Designing a minibinder against the regulator of nucleoside diphosphate kinase

The target is the protein known as regulator of nucleoside diphosphate kinase.

Target sequence: MVVRTIYITEYDVSRLEDLLELAKEFNYRDRDDLKKLEEELSVAKVVDSKDIPPNIVTMNSKFRLRDLNADKEMVLTLVFPKDANIEKGKISVVSPIGTATLGYSVGDTIEWNIRSAAKKFKIEEILYQPEAAGDFHL

Starting binder, 78 residues: ESKREKEIKFLQMLLIRIKEQAFFGDTDGVDEYFEVLFKNGIITKKEFKELRSLIKDGEVDFEKVIKILEKVLKRLKQ

Folding the sequences together gives this model.
């Protein structure tokens, strides 16, 4: 399948590469989602944090995601693994749904296979983007 | 960073993925986690066999999987 060109900040790229390097050291690159993330990073449109469009899901962004199959919404925050807590809606970037949303825009539909069934999710709204709020350290 | 410290981080990363998959009912690729942990010497052969037995007919006993791997994590941190 064709890898979509995503937008990502220079700051996020550097931290994500560290996570992917850890997975590579343990020969854990063959999962489709992590392999796809690595490929997306290799061709990503890399921009300065002050130049990222406000409708892009970045690290530590809080966003509303609609499960199109169940017609239910959820509010998630995309985080690095050390901050992950799914019960509080904090999704690790190195998870299937996290890797599928990073760098995508409001209005985009993403696909995730759950129990061998393809489920479609729509990014409906960004509630908080660190870069748009001037929180460039996040 | 020592080899032990990297093993702890890697297992923590996988545990987070497993917990999120359990939350969403996503059983895909769980066997791959066990294979990678075994090949890297992070879990024993006995633990590997026990973990594989928790995958049946496309279903995963996530509670037991998480319990076993948290025990492994405690062992690595000692």

The site runs from target F26, Y28 and R31, past target S92 and S95, to a hydrophobic group including target M74, I86 and W112. The binder meets it mainly through its first helix, helped by the second helix and loops.

All structures and effects on binding here come from computation rather than experiment. Each trial mutates the template, meaning the best design so far, and is compared with it. Residues belong to the binder unless marked as the target's.

What happens with K6→F and F23→I, near opposite ends of the first helix? Prediction: a large loss. K6 lies against target L22, E25 and F26, forming a salt bridge with the glutamate, while F23 rests on target I86. The variant cannot be placed reliably on the target, so there are no new contacts to explain the result.

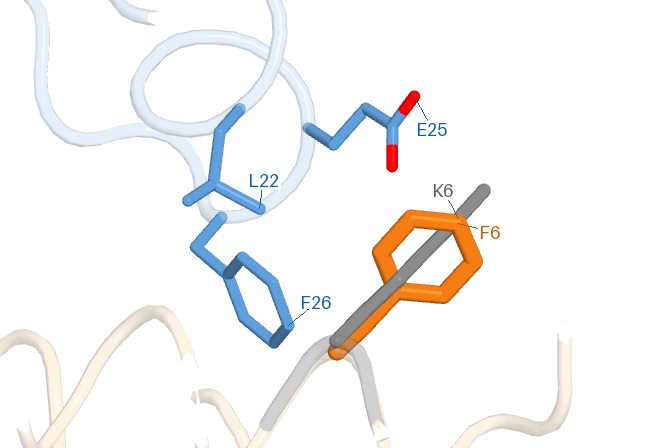
K6→F, laid onto the earlier design's pose, with the old side chain gray, the new one orange, and target L22, E25 and F26 blue. Dashes in these pictures mark polar contacts in a single prediction; the text follows the consensus of the predictions, so the two can differ.

How about F10→L with F23→Y, in the same helix? Prediction: essentially no change, and the template stays. F10 touches target F26 and Y28, whereas leucine reaches only the former, and I42 loses contact with target F26. Tyrosine at 23 preserves the contact with target I86.

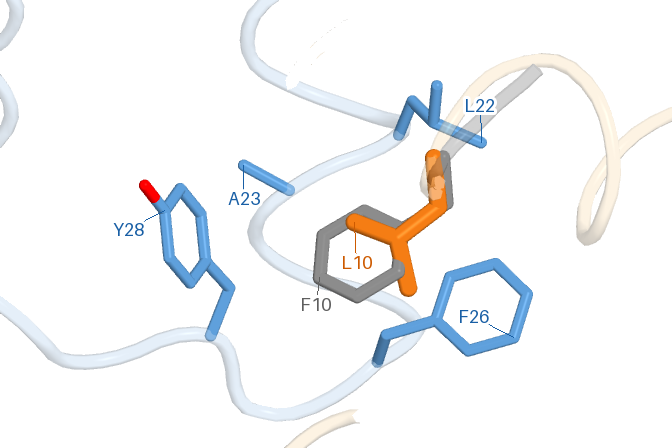
F10→L beside target L22, F26 and Y28.

What do K3→R in the first helix and K39→E in the second do? Prediction: a gain, and both mutations enter the template. Neither lysine has a lasting target contact, nor does E39, but R3 lies against target F26. Arginine's flat end suits an aromatic ring, which may help, although the two mutations are not tested separately.

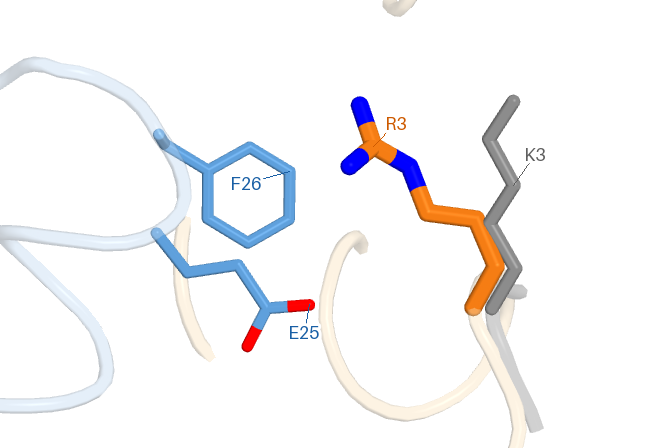
K3→R beside target E25 and F26.

Suppose we shorten two first-helix side chains, with R3→N and E20→D? Prediction: this is expected to be a weaker binder. N3 gives up the contact with target F26. D20 retains hydrogen bonds to target S95 and the backbone of target S92, but no longer touches target I86 and I91. Either loss of reach could matter.

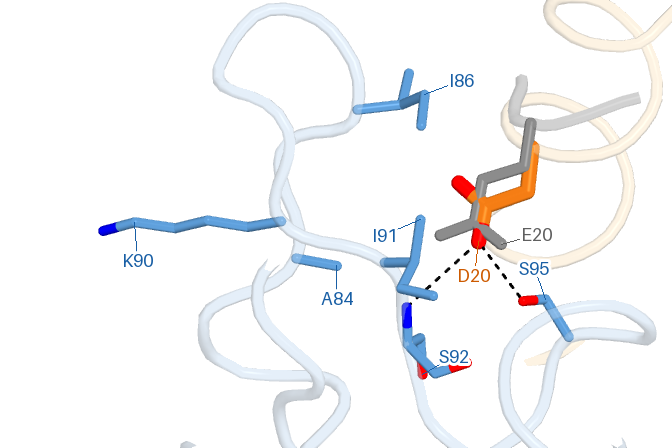
E20→D among target I86, I91, S92 and S95.

What follows from K9→E and F23→G, also in the first helix? Prediction: a loss. E9 settles against target L22, which K9 only grazes, but glycine leaves target I86 without its partner ring. Glycine also tends to destabilize helices, making it the likelier cause, though the pair does not prove this.

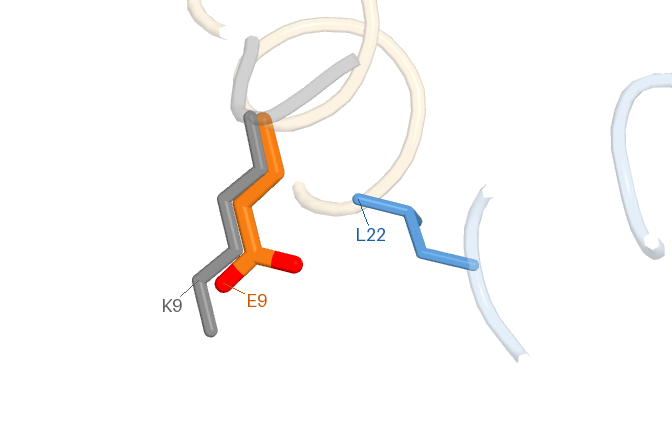
K9→E beside target L22.

How does the first helix take M13→D and Q21→W? Prediction: a much weaker binder is expected. M13 sits against target Y28 and V94, while aspartate touches target P81 instead. Q21 only brushes target R31, whereas tryptophan meets target P96. L14 also loses target Y28. A charge in hydrophobic surroundings is plausibly costly, but the bulky tryptophan may contribute.

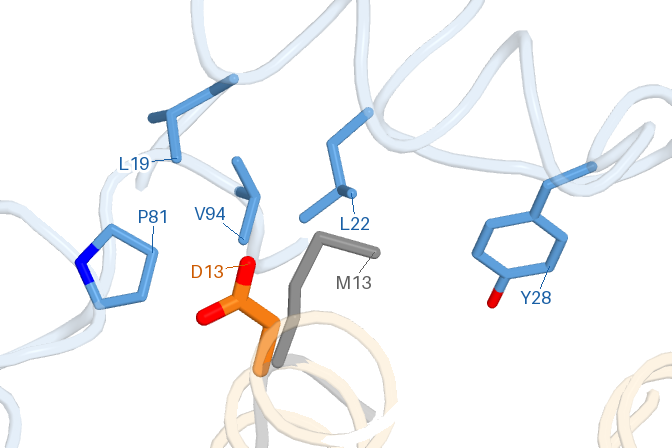
M13→D among target Y28, P81 and V94.

What if that helix carries L14→M and F24→W? Prediction: the variant is expected to be a stronger binder, and it becomes the template. Methionine keeps leucine's contact with target Y28. Tryptophan keeps target M74 and W112 and exchanges target I86 for I97. The larger ring may fill this hydrophobic patch better, but the gain belongs to the pair.

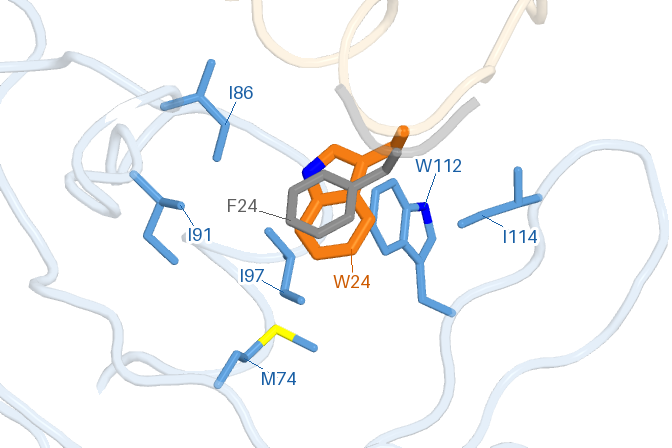
F24→W among target M74, I86, I97 and W112.

Now consider E20→F with the reversal W24→F: which way does binding move? Prediction: toward a loss. F20 touches several hydrophobic target residues, including I86, I97 and W112, but cannot make glutamate's hydrogen bonds to target S92 and S95. F24 contacts target W112 and I114, abandoning target M74 and I97. The new packing apparently does not repay what is surrendered.

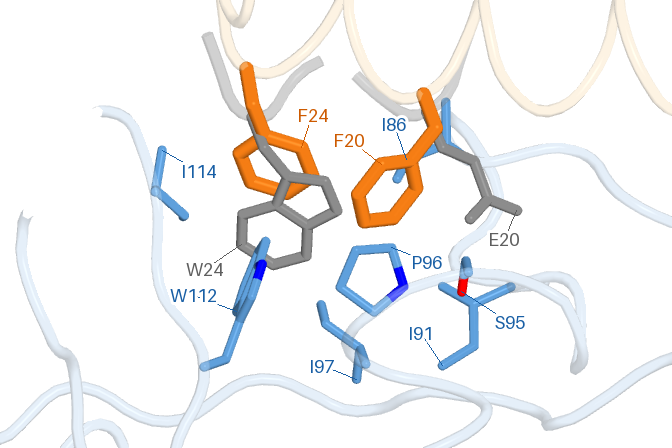
E20→F and W24→F near target I86, S95, I97, W112 and I114.

What comes of M14→F together with T27→W, in the loop after the first helix? Prediction: a loss. F14 still touches target Y28. W27 lies against target R115, which threonine scarcely reaches, and the salt bridge from E59 to that arginine disappears. The broken bridge or a poorer fit at 14 could be responsible.

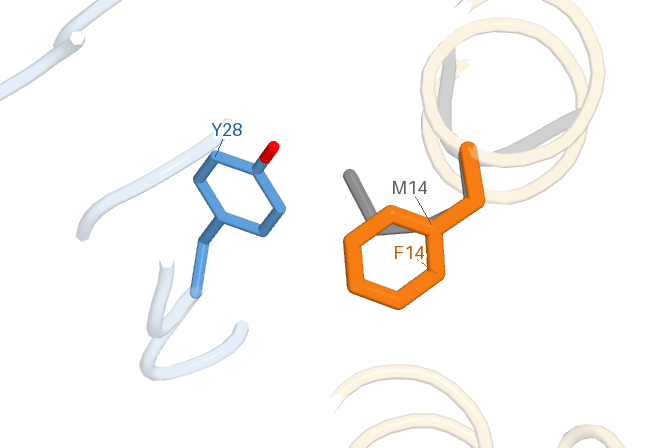
M14→F beside target Y28.

And M14→K alone? Prediction: we expect a weaker binder. Lysine leaves target Y28 for a salt bridge with target D30, and F10 and R17 lose their hold on target Y28 too. Further salt bridges form elsewhere, yet they seem a poor exchange for the contacts around that tyrosine.

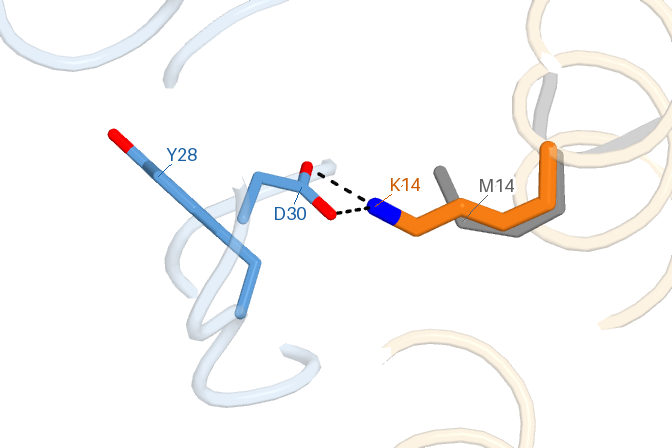
M14→K near target Y28 and D30.

Where do E7→L in the first helix and N40→V in the second take us? Prediction: to a large loss. Both positions still touch target F26, but valine cannot reproduce asparagine's hydrogen bond to its backbone, and R3 and I42 lose contact with it. That bond may position this end of the binder, though E7→L could share the blame.

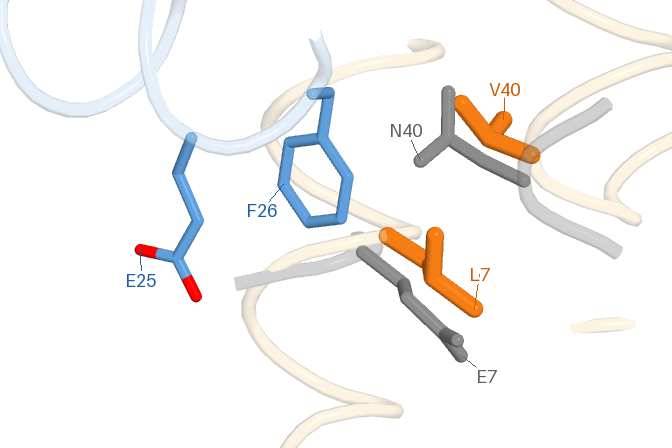
N40→V and E7→L around target E25 and F26.

What does E20→D do by itself? Prediction: a loss. On this template aspartate merely touches target S95, losing both hydrogen bonds and the contacts with target I86 and I91. Since the charge is unchanged, glutamate's extra carbon of reach is probably what counts.

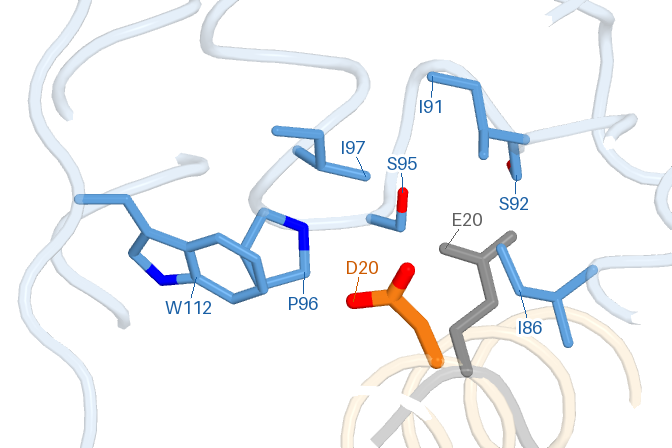
E20→D near target I86, I91, S92 and S95.

What is the effect of Y33→A in the second helix? Prediction: a gain, so alanine joins the template. Y33 rests on target Y28, which alanine hardly reaches. Meanwhile D28 gains a salt bridge with target R31, and E20 loses contact with target I86. Removing the ring may give the target's arginine room to pair, so a side chain that touches the target is not necessarily helping.

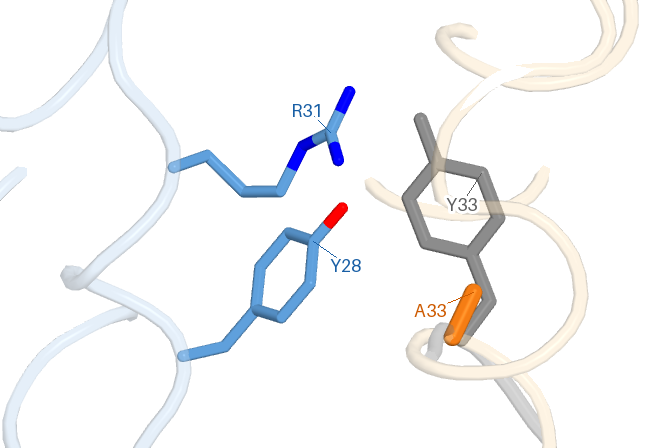
Y33→A beside target Y28 and R31.

How does F23→I fare on its own? Prediction: it is expected to give a weaker binder. Isoleucine still touches target I86, but E20 stops packing against target S92 and E32 loses its salt bridge with target R31. A ring may seat this end of the helix better than a side chain branched near the backbone.

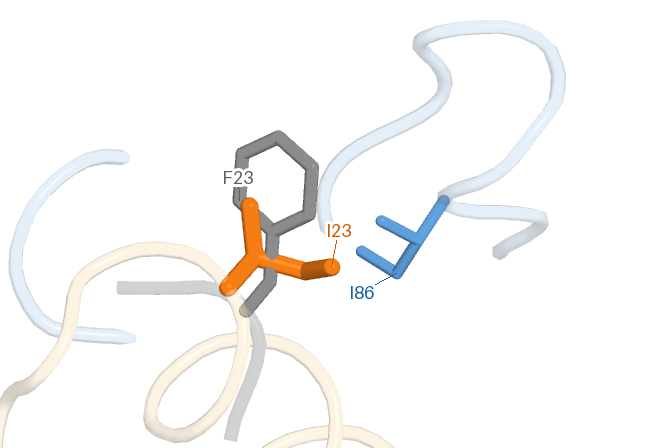
F23→I beside target I86.

What about F10→L as a single mutation? Prediction: a loss. In this template F10 spans target L22, F26 and Y28, and the smaller leucine misses the first of these, a plausible cost. The earlier neutral result involves both F23→Y and a different template, and either could account for the difference.

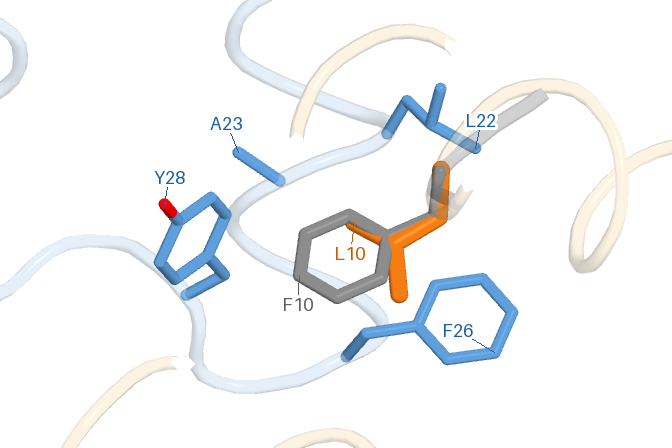
F10→L among target L22, A23, F26 and Y28.

What if we combine G29→Q in the loop with V36→W in the second helix? Prediction: a large loss. Glutamine forms a hydrogen bond to target R31, which glycine only skims, and tryptophan adds that arginine to valine's contact with target Y28. However, D28 and E32 both lose their salt bridges to target R31, suggesting that the added bulk displaces better partners.

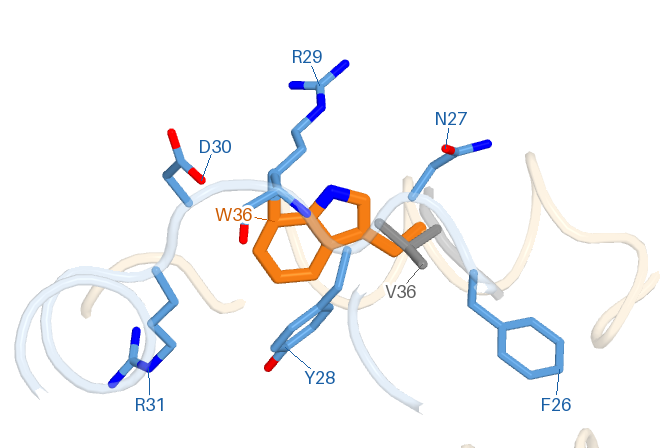
V36→W near target F26, Y28 and R31.

How do E20→F and N40→I, one in each of the first two helices, work together? Prediction: the result is expected to be a far weaker binder. F20 touches target I86, I91 and S95, and I40 stays against target F26, but the hydrogen bonds from both positions vanish. I42 also loses target F26. Hydrophobic contact again seems an inadequate substitute for polar bonds.

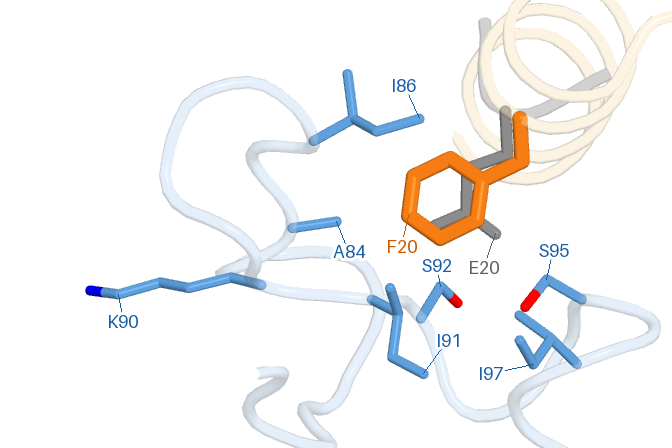
E20→F among target I86, I91, S92 and S95.

The best design overall carries K3→R, L14→M, F24→W, Y33→A and K39→E. It is expected to be a much stronger binder than the start, and its interface is modelled with confidence.

Final sequence: ESRREKEIKFLQMMLIRIKEQAFWGDTDGVDEAFEVLFENGIITKKEFKELRSLIKDGEVDFEKVIKILEKVLKRLKQ

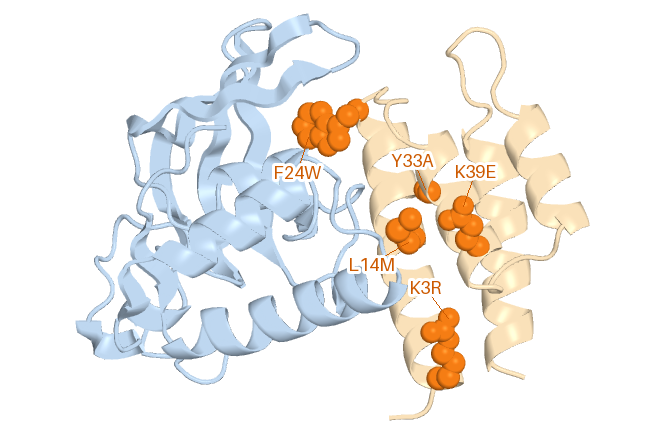
The final complex, with the target pale blue, the binder pale orange, and side chains that differ from the start as orange spheres.

What, then, does this target want? The predictions favor hydrophobic packing supported by well-placed hydrogen bonds. Around target F26 and Y28 they favor phenylalanine at 10, a flexible nonpolar residue such as methionine at 14 and, on evidence from paired mutations, arginine at 3, methionine at 13 and a hydrogen-bonding asparagine at 40. In the middle they favor glutamate at 20, long enough to reach target S92 and S95. R17 bonds to target Y28, D33 and V94, although no trial tests it.

At the far end of the first helix, they favor an aromatic ring at 23 against target I86 and, again from paired mutations, tryptophan at 24 against target M74, I97, W112 and F121. A small residue at 33 appears to leave target R31 free to pair with D28 and E32. The predictions argue against crowding that arginine, putting charge at 13 or 14, shortening E20, or trading the hydrogen bonds at 20 and 40 for hydrophobic contact.